# Substitutions in a minibinder against a PTS subunit IIB

The target is subunit IIB of a PTS sugar transporter from Erysipelotrichaceae.

Target sequence: MIRILLCCGGGFSSSAMAKLMQDEIIANHMEDEVSVEYYPFTLAYRVLDQKDVIVCCPHLRPEIPVFMKEHDVKIPLYILPTRMYGMMKISEIYEDVLDVLQIYKETGMNPVHFPNEPNPLTLKRYLSYRKTYGDYHNVEVKK

Starting binder, a 74-residue minibinder: QSSSSIIKRILKIILKIMERIFEQIFDAIEDAEDEDDEDEDEDEYGDEIQKILEFLAEFMVMMKVIILQLIKQQ

The target's site includes helical residues around Leu20, His59, Arg83 and Leu121, plus loops bearing Phe12, Lys89, Lys124 and Tyr126. Two binder helices face it. Every structure and change in binding here is computed, not measured. Each mutant is built on and compared with the working design, the best so far.

## E19Q/E23Q

True or false: E19Q/E23Q changes binding very little.

Prediction: False; binding improves, and this becomes the working design. On the first helix, Gln19 gives up a salt bridge to target Lys89, while Gln23 gains a hydrogen bond to target Arg83. Removing charge beside the target's nonpolar Met87 may help.

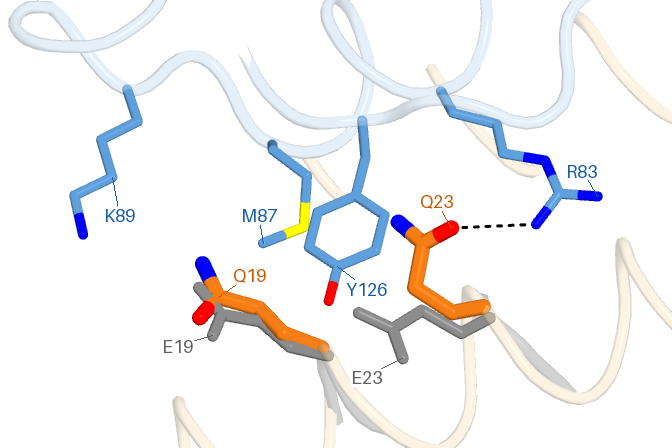
E19Q/E23Q near target Arg83, Met87, Lys89 and Tyr126, with old side chains gray, new ones orange and target residues blue. Only one of the repeated predictions is pictured each time, with dashes for its possible hydrogen bonds; the description keeps to bonds found in a majority of the models.

## Q19L/D43S

Would Q19L/D43S be a step backward?

Prediction: Yes, binding worsens. Leu19 still rests on target Met87, and position 43 makes no lasting contact either way. The cost may be indirect, since binder Phe22 and Gln23 both lose hold of target Arg83.

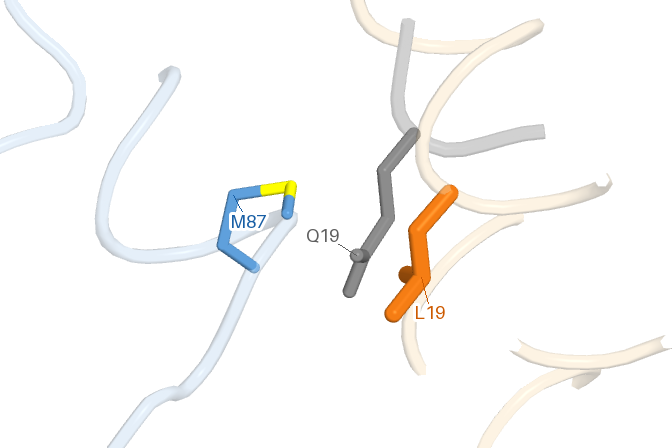
Q19L beside target Met87.

## Q23E/D27N/E30R/E54D

How does Q23E/D27N/E30R/E54D compare with the working design?

Prediction: It probably falls far short, with no reliable bound structure. Binder Asp27 and Glu30 had formed salt bridges with target Arg83. Neutralizing one and reversing the other plausibly hurts, though no substitution is isolated.

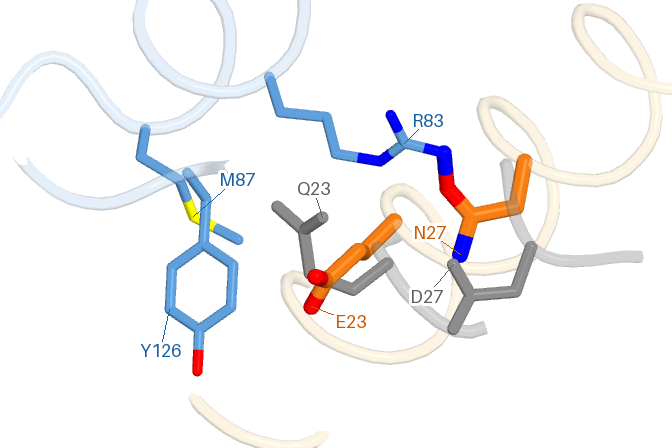
Q23E/D27N near target Arg83, Met87 and Tyr126.

## F26W/E42Q/L68S

Is binding stronger or weaker with F26W/E42Q/L68S?

Prediction: Neither; about equal, so the working design stays. Trp26 lies against target Thr82 and Arg83 as phenylalanine did, Ser68 still meets target Leu20, and position 42 remains outside the interface.

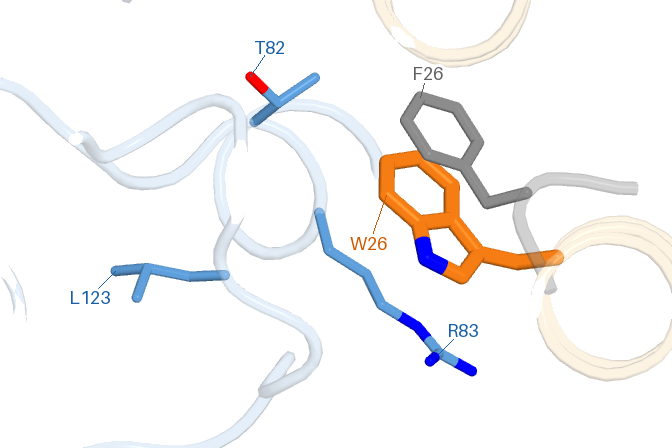
F26W near target Thr82, Arg83 and Leu123.

## F26M/E54L/M62K

True or false: F26M/E54L/M62K leaves binding much as it is.

Prediction: False; binding improves, and all three are kept. On the second helix, Glu54 met only target His59, whereas Leu54 also reaches Pro58 and Leu121, suggesting a patch suited to nonpolar side chains. Met26 keeps target Arg83 but loses Thr82, and position 62 still only grazes target Ser13.

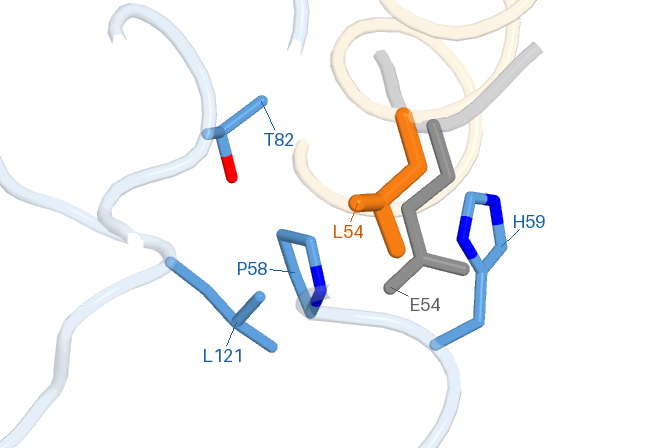
E54L among target Pro58, His59, Thr82 and Leu121.

## L54G/K62R

Does L54G/K62R set the binder back?

Prediction: Yes, binding weakens. Gly54 loses leucine's packing and merely brushes target His59; glycine also tends to destabilize helices. Arg62 gains contact with target Phe12, apparently too little to compensate.

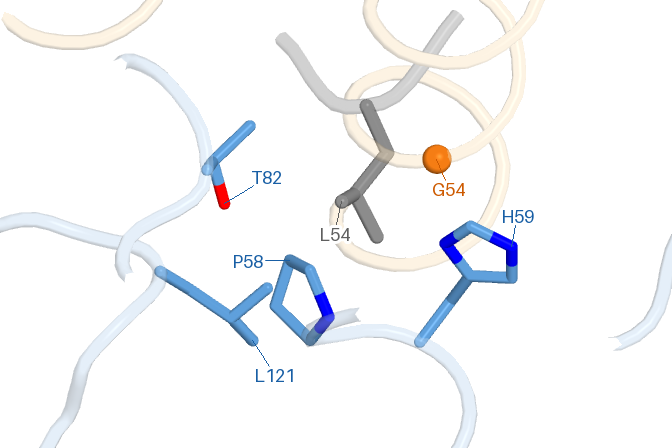
L54G among target Pro58, His59, Thr82 and Leu121.

## F22L/E30D

How does F22L/E30D measure up?

Prediction: It probably matches the working design, which stays. The shorter Asp30 retains the salt bridge to target Arg83. Leu22 loses phenylalanine's contacts with target Arg83, Gly86 and Met87, perhaps offset by new hydrogen bonds from binder Gln23 and Asp27 to target Tyr126.

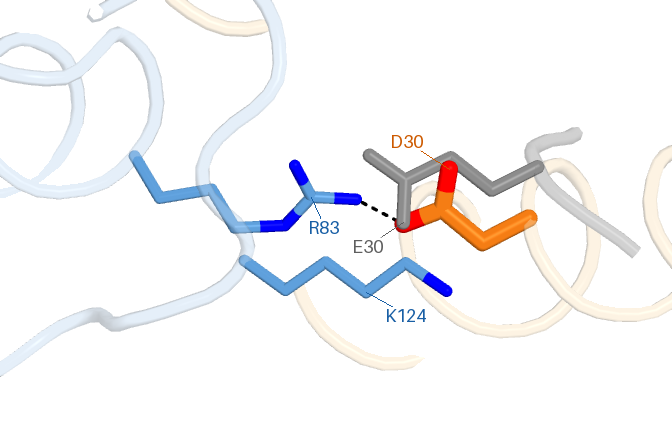
E30D beside target Arg83 and Lys124.

## Q23M/Q50R/E58H

Which word fits binding with Q23M/Q50R/E58H: stronger or weaker?

Prediction: Much weaker, and no dependable complex emerges. The replaced residues had hydrogen-bonded to target Arg83 (Gln23) and Tyr85 (Glu58), and leaned on target Leu121 (Gln50). Which substitution matters most is unresolved.

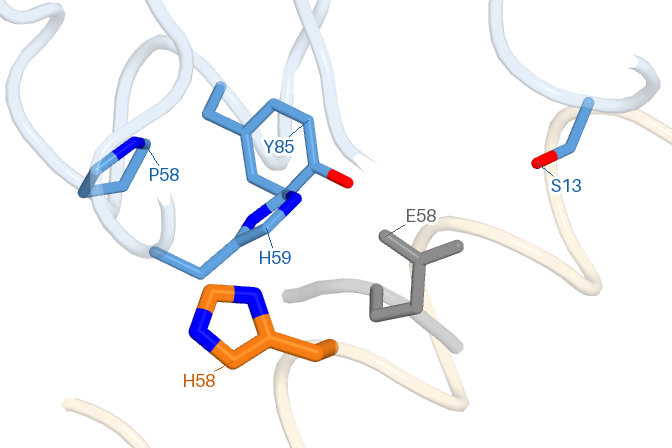
E58H near target Ser13, Pro58, His59 and Tyr85.

## E58D/L68H

True or false: E58D/L68H makes little difference to binding.

Prediction: False; binding improves, and the pair carries forward. Asp58 preserves the hydrogen bond to target Tyr85. His68 keeps leucine's contact with target Leu20 and adds a hydrogen bond to target Asp23, so its polar ring may suit this boundary between nonpolar and acidic surface.

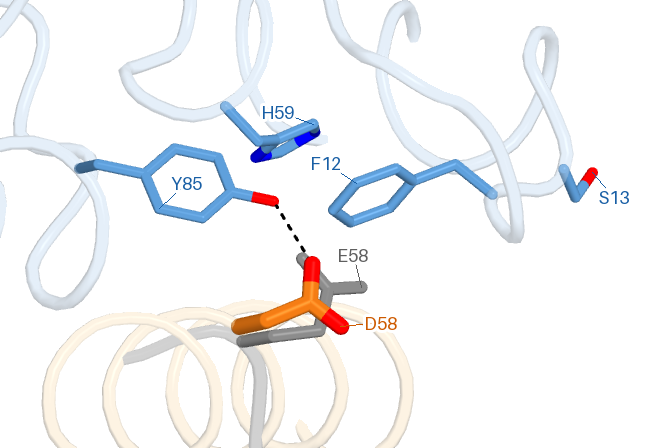
E58D near target Phe12, Ser13, His59 and Tyr85.

## E30D/L53K/D58M/V61L

Would E30D/L53K/D58M/V61L lose ground?

Prediction: No, it is a step forward and becomes the working design. Met58 trades the hydrogen bond to target Tyr85 for packing against both Phe12 and Tyr85. Leu61 touches the same rings and target Met88, as valine did. Better nonpolar coverage is a plausible cause, since Asp30 keeps its salt bridge and position 53 remains peripheral.

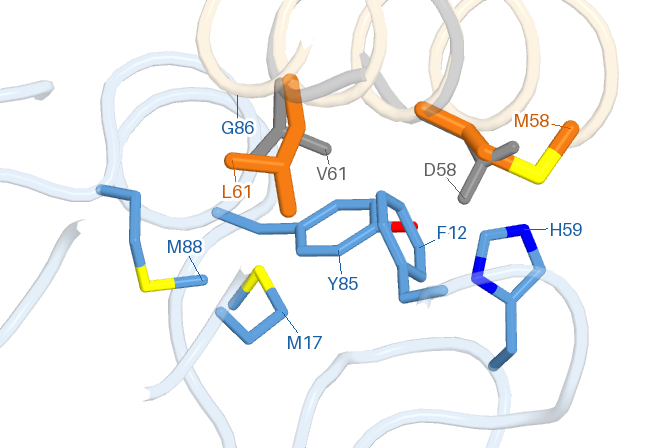
D58M/V61L among target Phe12, Met17, His59, Tyr85, Gly86 and Met88.

## K16R/V65I

How does K16R/V65I fare against the working design?

Prediction: Probably level, and it is not adopted. Position 16 stays clear of the target. Ile65 settles against target Phe12 and Met17, which valine only skimmed, but binder Gln69 loses target Ala16.

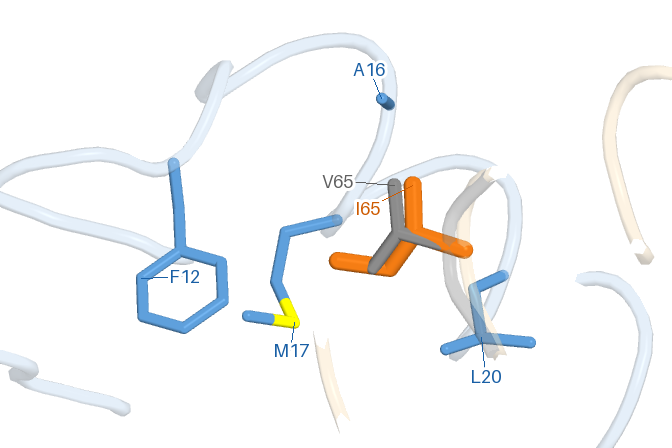
V65I near target Phe12, Ala16, Met17 and Leu20.

## M60N/H68N

Does M60N/H68N bind more strongly or more weakly?

Prediction: More weakly. Asn60 gains a backbone hydrogen bond to target Gly86, which methionine hardly reached. However, Asn68 drops histidine's bond to target Asp23, and binder Phe22 and Gln23 let go of target Arg83. Either loss could contribute.

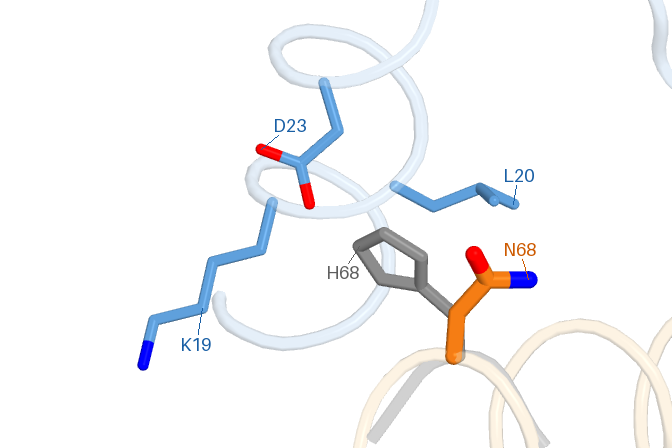
H68N near target Lys19, Leu20 and Asp23.

## Q19M/F22W/D34W/A57M

True or false: binding barely shifts with Q19M/F22W/D34W/A57M.

Prediction: False; it deteriorates sharply. Met19 stays on target Met87, while Trp22 adds target Tyr126 and Met57 adds target Pro58. Yet Trp34 forfeits the salt bridge to target Lys124, and binder Leu54 loses target Thr82 and Leu121, perhaps crowded by Met57.

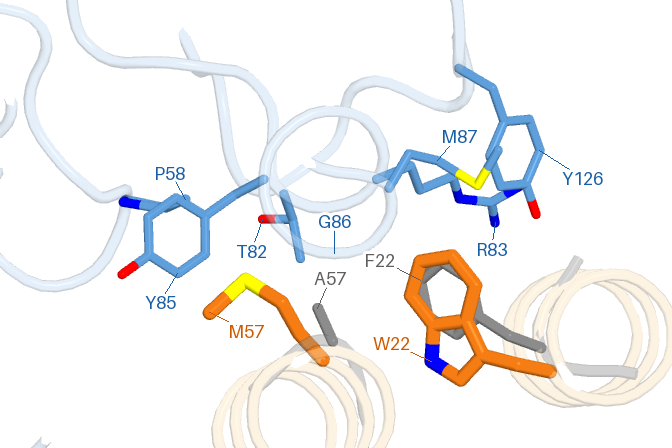
F22W/A57M near target Pro58, Thr82, Arg83, Tyr85, Gly86, Met87 and Tyr126.

## Q23D/D27W/H68V/K72H

Is Q23D/D27W/H68V/K72H a step backward?

Prediction: Yes, binding worsens. Binder position 23 moves its hydrogen bond from target Arg83 to Tyr126, and Trp27 cannot replace the salt bridge to Arg83. At target Asp23, Val68 loses a hydrogen bond and His72 offers one in place of a salt bridge. These polar losses probably add up.

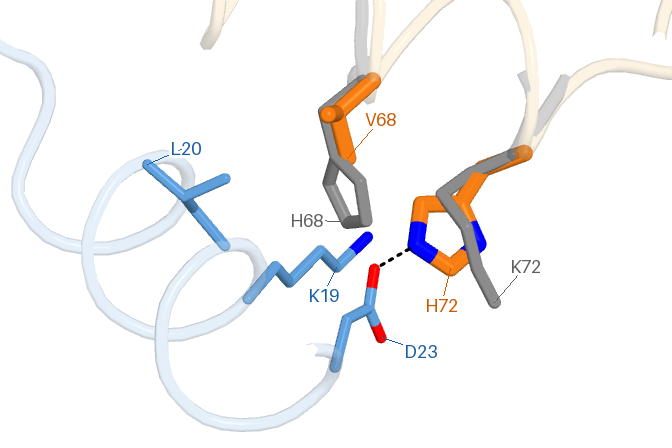
H68V/K72H near target Lys19, Leu20 and Asp23.

## K12R/K51Q/V65I

Where does K12R/K51Q/V65I stand relative to the working design?

Prediction: Probably alongside it, so nothing is kept. Binder positions 12 and 51 have no sustained contacts. Ile65 again meets target Phe12 and Met17 while binder Gln69 slips off target Ala16, suggesting an even trade.

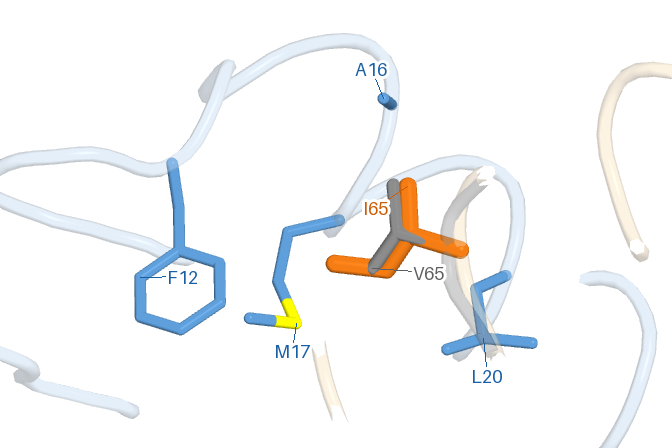
V65I among target Phe12, Ala16, Met17 and Leu20.

## D34E/A57R

Pick the word for binding with D34E/A57R: stronger or weaker?

Prediction: Far weaker, with no trustworthy binding arrangement. Glu34 retains the charge that paired with target Lys124, so suspicion falls on Arg57, a long, charged side chain where alanine nestled against target Thr82 and Tyr85.

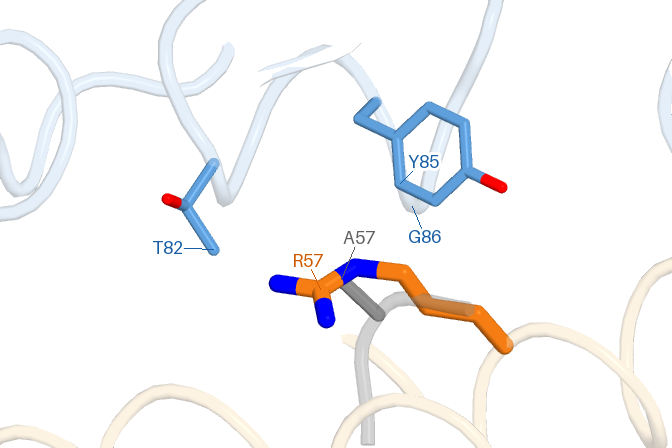
A57R near target Thr82, Tyr85 and Gly86.

## What this target wants

The best design overall is the one reached with E30D/L53K/D58M/V61L, predicted to bind far better than the start.

Final sequence: QSSSSIIKRILKIILKIMQRIFQQIMDAIDDAEDEDDEDEDEDEYGDEIQKIKLFLAMFMLKMKVIIHQLIKQQ

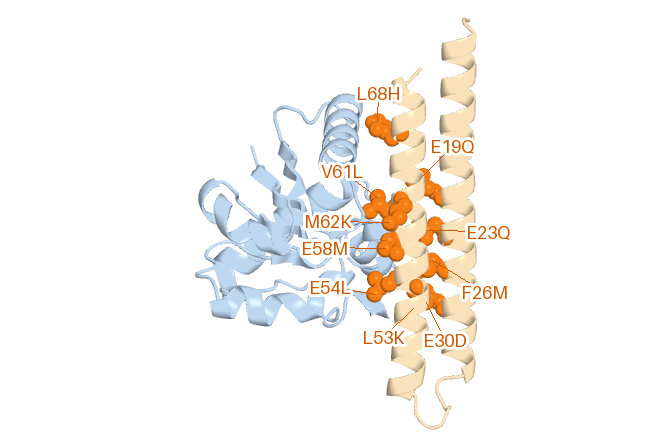
The final complex, with the target pale blue, the binder pale orange and side chains that differ from the start as orange spheres.

Because substitutions come in groups, individual preferences are inferences. On the binder's first helix, the predictions favor neutral, polar glutamines at 19 and 23, and acids at 27, 30 and 34 facing target Arg83 and Lys124. Positions 22 and 26 accept more than one hydrophobic side chain.

On the second helix, they favor Leu54 against target Pro58, His59 and Leu121, a small Ala57, and nonpolar Met58 and Leu61 over target Phe12 and Tyr85. Binder Lys64 hydrogen-bonds to the backbone of target Met87 and Met88, while His68 and Lys72 supply a hydrogen bond and a positive charge to target Asp23.

The predictions argue against bulk at 57, glycine at 54, and stripping target Arg83, Lys124 or Asp23 of their polar partners.